# Mutating a minibinder against a YchJ-like protein

The target is a YchJ-like middle NTF2-like domain-containing protein from Desulfovibrio, possibly one domain of the full protein.

Target sequence: MTMPDTERIESTPELENTAACPCGSGKSYEECCAPYHEEKCWPQDTLTMLRTRYCAYAVGAWDYLEKTAWQSEDEEPVTAEMLKERSEGIDWLGLSILQSGRDEEEGCDYVDYMAAYVVDGVAREIGEHAYFKTVEDKLYYTGGVPLVREPVRREAPKVGRNDPCPCGSGKKYKKCCGKNA

The binder is a 93-residue minibinder.

Starting sequence: MLERMEEEFRSKAADAKTVRDLQDIVEEVARKALGGELASDFIYNMYEYLNSKGGRSSNPDRRVSKEQLRRIVKTFRVKAESLEAQMRAAAAQ

Computed backbone of the complex, before any changes:
């Protein structure tokens, strides 16, 4: 399970049921996350919810991600189609759970985690202080805020001056948010 | 300082209704508090986060809920504190 450099980078669909589960539990996928992705059971604690959702990104269980995300009427819906599109070209390398507990300010449970991945041949890391809540006796992921590791003096992610600006303006970065750099 | 930048963002964001409102506030606050390339990098990073909240979207007129707004304010704080930590680490070399 080293860093992939093959044609499979874009396609990490289903794992064989006997393969090691991507969540890092040490169990096979069949015995670990597959029952959740097949809707045979529902996570009963935040760590299980986090691990099964991470695994869902790794194996492409997009419907599971949609079902376990809380869908507030006040917000734009998060759909399996959107999650699949956002995940194109991402190869997940591993999950590190740092801590979990109760966030008294938010009034809900949380998990802090880091996940490593490769996109466009570049290794990256994302961290989240993820929130969860129980509604009608079912646990849901409700989003989170970024979590960062201790500074490691890596170069900041770079946007090419001629790349589309991430603001959504349609202008090149150098003519929009990169102006006055 | 970055603490002032965080407080200004929080104050102005309280009345924001759309992603565009937040993008404008991010740019205003960051350019006021940070110099050139630092401001641009911070703005880019925040815009990338804001746009990911609705998938890949070219419509910044999407409304934000109160819960989303609270988390965006926390995200701004986290990213500003991360920048400050990086600046301290570089200065300690």
């Amino acid at each position: 399970m080293t860093m992939p450099d093959t044609e499979r980078i874009e396609s990490t669909p289903e794992l064989e049921n006997t393969a090691a589960c991507p969540c890092g539990s040490g169990k096979s996928y069949e015995e670990c996350c597959a029952p959740y992705h097949e809707e045979k059971c529902w996570p009963q604690d935040t760590l299980t919810m986090l691990r099964t959702r991470y695994c869902a990104y790794a194996v492409g269980a997009w419907d599971y991600l949609e079902k376990t995300a809380w869908q507030s009427e006040d917000e734009e819906p998060v759909t399996a189609e959107m999650l699949k599109e956002r995940s194109e070209g991402i190869d997940w390398l591993g999950l590190s759970i740092l801590q979990s507990g109760r966030d008294e300010e938010e009034g809900c449970d949380y998990v802090d985690y880091m996940a490593a991945y490769v996109v466009d041949g570049v290794a990256r890391e994302i961290g989240e202080h993820a929130y969860f809540k129980t509604v009608e006796d079912k646990l849901y992921y409700t989003g989170g805020v970024p979590l960062v590791r201790e500074p490691v003096r890596r170069e900041a992610p770079k946007v090419g001056r001629n790349d589309p600006c991430p603001c959504g303006s349609g202008k090149k970065y150098k003519k929009c948010c990169g102006k006055n750099a | 300082m970055l603490e002032r930048m965080e407080e200004e963002f929080r104050s102005k964001a309280a009345d924001a209704k759309t992603v565009r409102d937040l993008q404008d506030i991010v740019e205003e606050v960051a350019r006021k508090a940070l110099g050139g390339e630092l401001a641009s990098d911070f703005i880019y990073n925040m815009y990338e986060y804001l746009n990911s909240k609705g998938g890949r979207s070219s419509n910044p007129d999407r409304r934000v809920s109160k819960e989303q707004l609270r988390r965006i304010v926390k995200t701004f704080r986290v990213k500003a504190e991360s920048l400050e930590a990086q600046m301290r680490a570089a200065a300690a070399q």

The target's site includes strand residues Y131, K133 and T142 to P146, helical R86, and loops bearing E75, E76, E106 and V148 to R154. The binder faces it mainly with helix 4, helped by helix 3 and the loop between them.

All structures and binding outcomes here come from a model's predictions, and none is measured experimentally. Each variant mutates the binder and is compared with the working design, the best so far, initially the starting sequence.

## A90D

Problem: What does A90D do near the end of helix 4?

Solution: Predicted binding is unchanged, so A90 stays. Alanine has no stable target contact, while aspartate forms a salt bridge with target R154 in a shifted pose. Exposure to water may make this peripheral charge pair worth little.

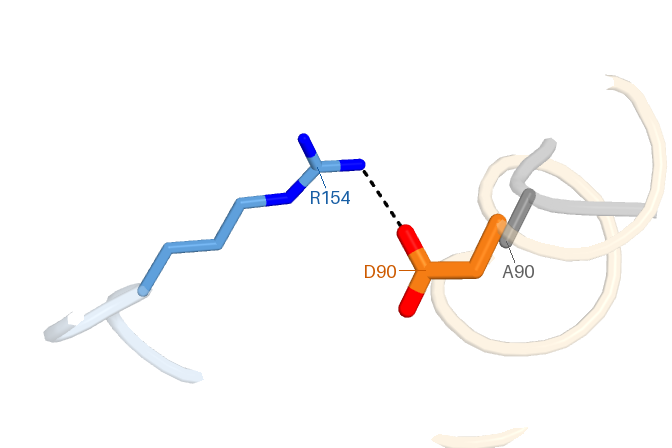
A90D near target R154, with the old binder overlaid on the new pose, the old side chain gray, the new one orange and target residues blue. These views use one predicted model apiece and draw its polar contacts as dashes; a bond that most other predictions lack is treated as absent in the text.

## A85V

Problem: How does A85V, a bulkier residue in helix 4, fare?

Solution: There is no predicted gain or loss, and alanine remains. The pose moves, and valine loses alanine's packing against target P151, suggesting that this contact is dispensable.

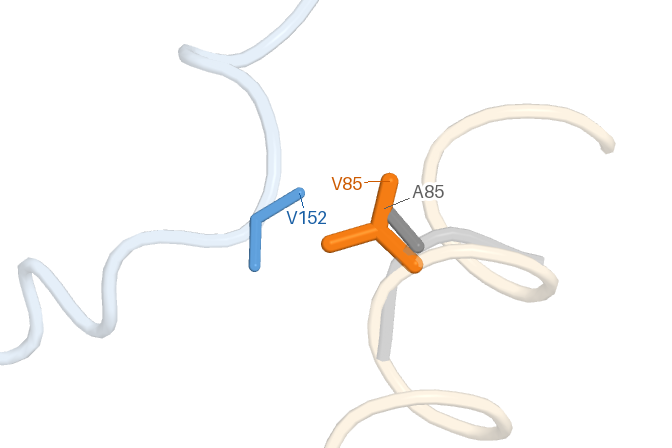
A85V near target V152, with the old binder overlaid on the new pose.

## Y49F

Problem: What follows when Y49F removes a hydroxyl from helix 3?

Solution: The variant is about as likely to bind, by the model, and Y49 stays. Tyrosine rests against target P146, whereas phenylalanine only grazes G144 in an altered pose. Neither the hydroxyl nor that packing seems essential at this stage.

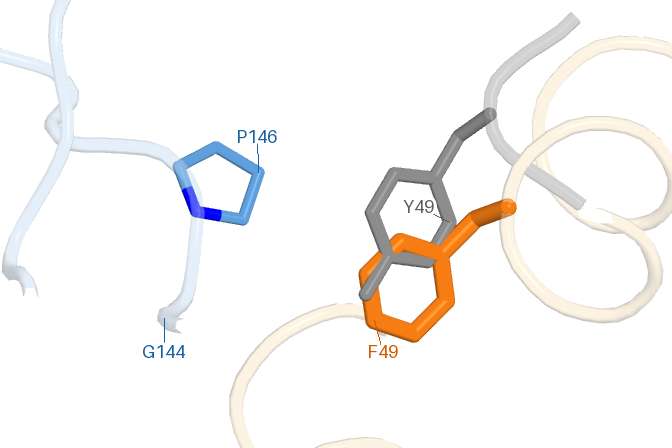
Y49F with target G144 and P146.

## K74E

Problem: What does reversing a charge in helix 4 with K74E do?

Solution: It is predicted to destabilize the complex greatly and is rejected. Lysine forms a salt bridge with target E106, hydrogen-bonds to Y131 and lies against V145. The model cannot place the variant reliably, so its contacts are unknown, but glutamate plausibly replaces attraction to E106 with repulsion.

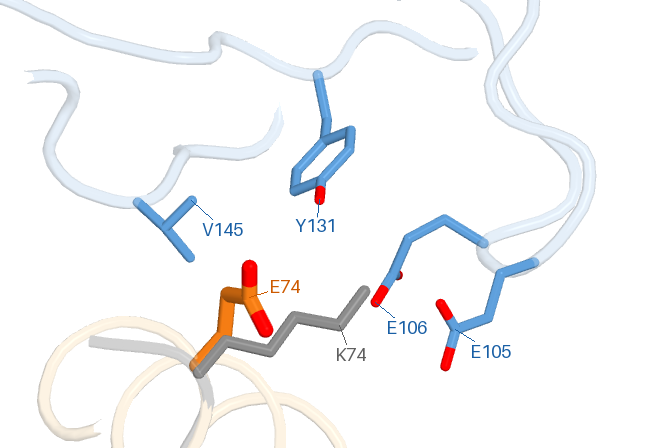
K74E overlaid on the earlier design's pose, with target E105, E106, Y131 and V145.

## A89L

Problem: How does A89L, late in helix 4, affect binding?

Solution: Predicted binding holds level, so A89 is retained. Alanine makes no lasting contact, and leucine merely brushes target P151 and R153, probably burying too little surface to matter.

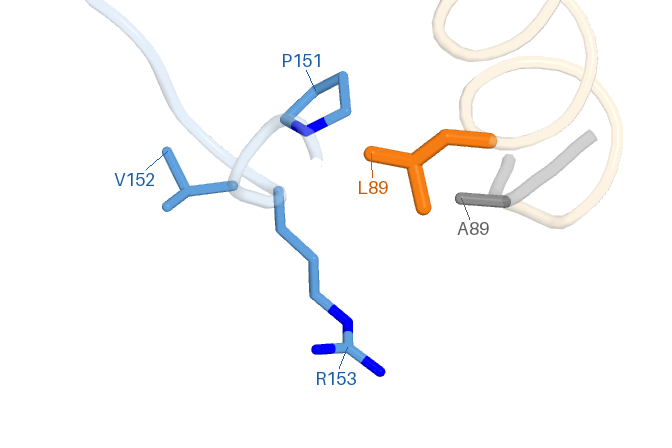
A89L with target P151, V152 and R153.

## Q68R

Problem: What does Q68R do early in helix 4?

Solution: Predicted binding is improved, and this variant becomes the working design. Both glutamine and arginine pack against target E75, though the pose shifts. The contacts alone do not explain the gain, but a positive charge may suit this acidic loop.

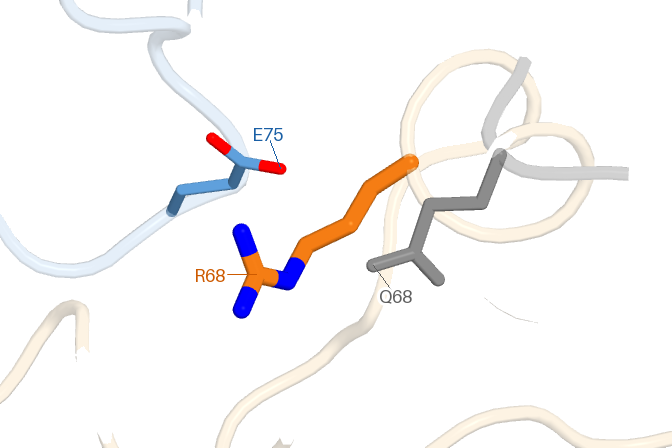
Q68R beside target E75.

## R71N

Problem: How does R71N, a shorter, neutral residue in helix 4, compare?

Solution: Predicted binding is essentially the same, and the mutation is not kept. In the working design, arginine forms a salt bridge with target E106, hydrogen-bonds to T142's side chain and backbone, and packs against Y131 and V145. Asparagine keeps only the packing. As the pose adjusts, binder E67 leaves the like-charged target E106 and pairs with K133, perhaps offsetting the losses.

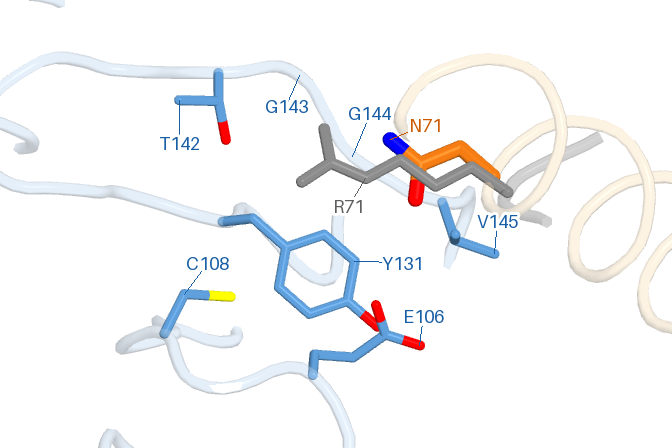
R71N with target E106, Y131, T142 and V145 among the surrounding residues.

## R71Y

Problem: What happens with an aromatic ring at the same position, R71Y?

Solution: This is a large predicted gain, and R71Y joins Q68R in the working design. Tyrosine gives up arginine's links to target E106, V145 and the T142 backbone, but packs against Y131, T142 and G143 and still hydrogen-bonds to T142.

The pose shifts, adding hydrogen bonds from binder Y49 to target G144's backbone, from binder N51's backbone to target R86, and between the backbones of binder G55 and target T79. Binder E67 again escapes E106. Since asparagine also brings that relief without a gain, the ring's fit against the strands and the new hydrogen bonds are likelier explanations.

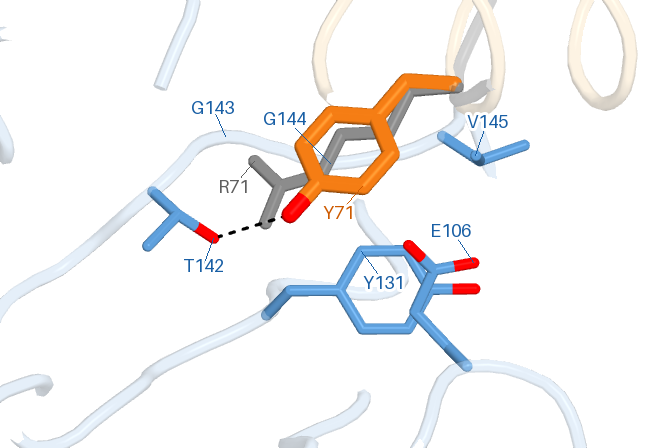
R71Y with target E106, Y131 and T142 to V145, the old binder overlaid on the new pose.

## V78E

Problem: What is the effect of V78E, a new charge midway along helix 4?

Solution: The variant is a far poorer predicted binder, so V78 stays. Valine packs against target V145 and V148, while glutamate keeps only V145. The pose changes, breaking the binder's N51 and G55 hydrogen bonds and its R56 salt bridge with target E75. A carboxylate is probably costly to shield from water on this nonpolar patch.

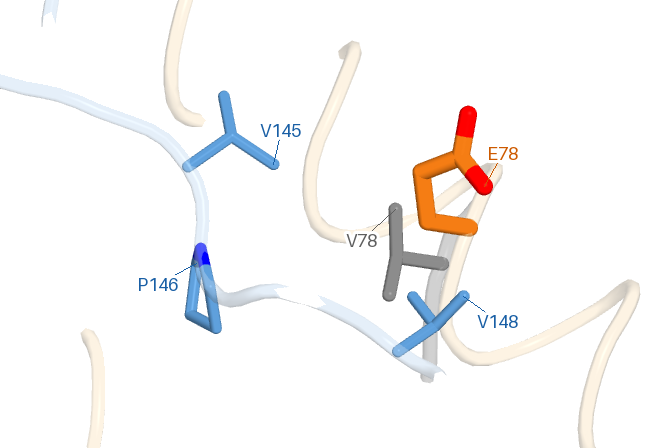
V78E with target V145, P146 and V148.

## R63H

Problem: What does R63H do in the loop before helix 4?

Solution: Predicted binding hardly moves, and arginine is kept. It only skims target D74 and E75, whereas histidine packs against D74. Despite the acidic surroundings, a full positive charge seems unnecessary here.

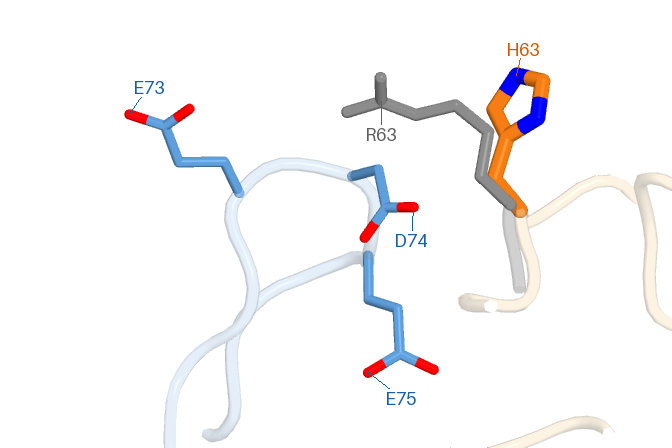
R63H with target E73, D74 and E75.

## E67Q

Problem: How does E67Q, neutralizing a charge early in helix 4, fare?

Solution: The model finds binding about equally likely, so E67 remains. Glutamate's salt bridge with target K133 gives way to faint contacts with W70, K133 and T142. The bridge apparently contributes little overall.

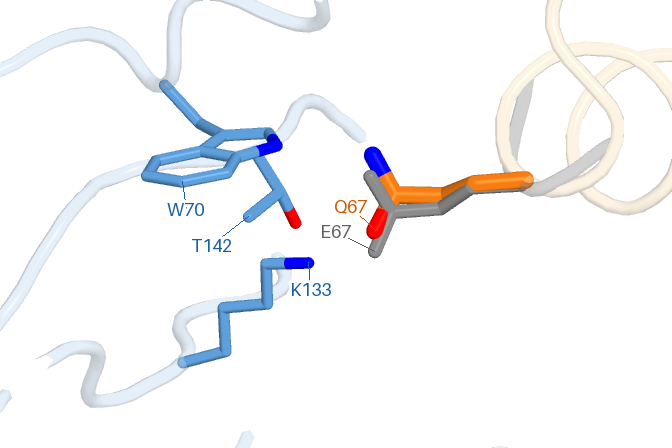
E67Q with target W70, K133 and T142.

## V64E

Problem: What comes of V64E in the loop before helix 4?

Solution: Predicted binding is sharply reduced, and the variant is discarded. Valine lightly touches target D74 and E75, but glutamate puts a negative charge close to E75. Hydrogen bonds from binder Y49, N51 and R56 to target G144, R86 and E76, respectively, disappear. Repulsion likely unsettles the wider interface, so even a marginal position can matter.

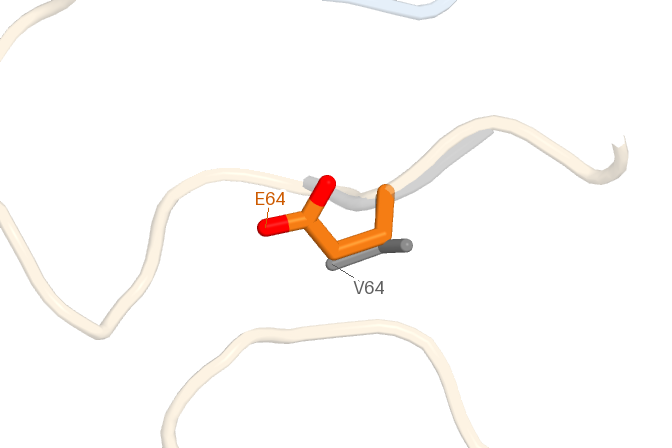
V64E with the old binder overlaid on the new pose and no target residue near enough to draw.

## D41S

Problem: What does D41S do in helix 3?

Solution: It leaves predicted binding unchanged and is not adopted. Aspartate has only glancing contact with target R154, and serine has no persistent partner, so there seems little to lose.

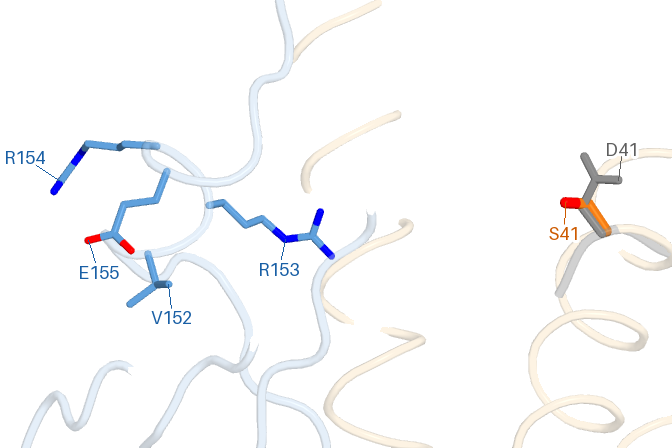
D41S with target V152, R153, R154 and E155.

## E67L

Problem: How does a nonpolar residue, E67L, compare in helix 4?

Solution: It is neither a better nor a poorer predicted binder, and E67 stays. Leucine loses the salt bridge with target K133 and just brushes W70, E106, K133 and T142. Binder S52 replaces N51 in bonding to target R86, while binder R56 loses its packing on E76 and binder S65 its backbone bond to E75. As with glutamine, the charge appears optional.

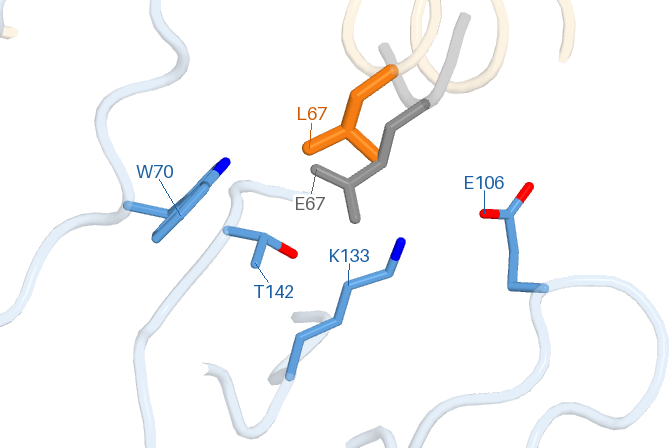
E67L with target W70, E106, K133 and T142.

## S82E

Problem: What does S82E do in the later part of helix 4?

Solution: Predicted binding stays about the same, and serine is retained. Serine grazes target E150, while glutamate grazes L147, V148 and R149. The charge is probably tolerated because it can stay in water.

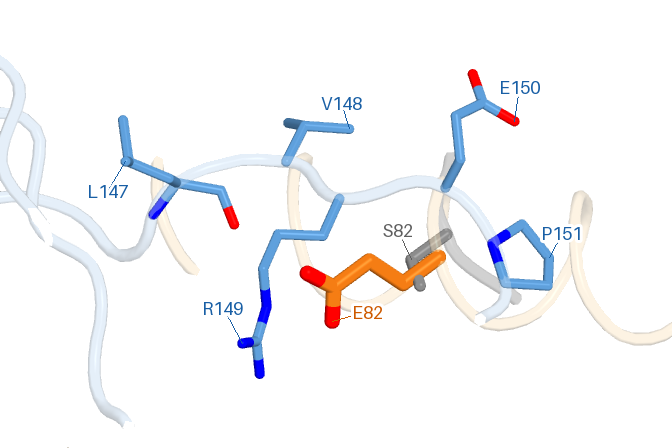
S82E with target residues L147 to P151.

## The resulting design

The best design carries Q68R and R71Y. It is a far better predicted binder than the start, with a confidently modelled interface. In this final pose, binder R68 also forms a salt bridge with target E75 and hydrogen-bonds to T142's backbone.

Final sequence: MLERMEEEFRSKAADAKTVRDLQDIVEEVARKALGGELASDFIYNMYEYLNSKGGRSSNPDRRVSKERLRYIVKTFRVKAESLEAQMRAAAAQ

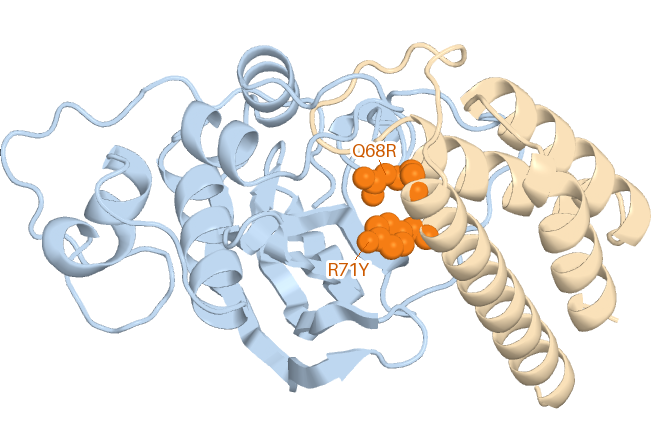
The final complex, with the target pale blue, the binder pale orange and side chains that differ from the start as orange spheres.

## What this target wants

The predictions favor an interface centered on binder helix 4. They prefer tyrosine at 71 against target Y131, T142 and G143, lysine at 74 beside E106, a nonpolar residue such as valine at 78 against V145 and V148, and arginine at 68 by E75. Binder Y49, N51, G55, R56 and R70 add modelled support, though only Y49 is varied, and only in an earlier pose.

The predictions disfavor glutamate at binder positions 64 and 74, near target acids, and at 78, on the nonpolar patch. Positions 41, 63, 67, 82, 85, 89 and 90 tolerate the mutations tried, but neither light contacts nor a peripheral salt bridge there improves predicted binding.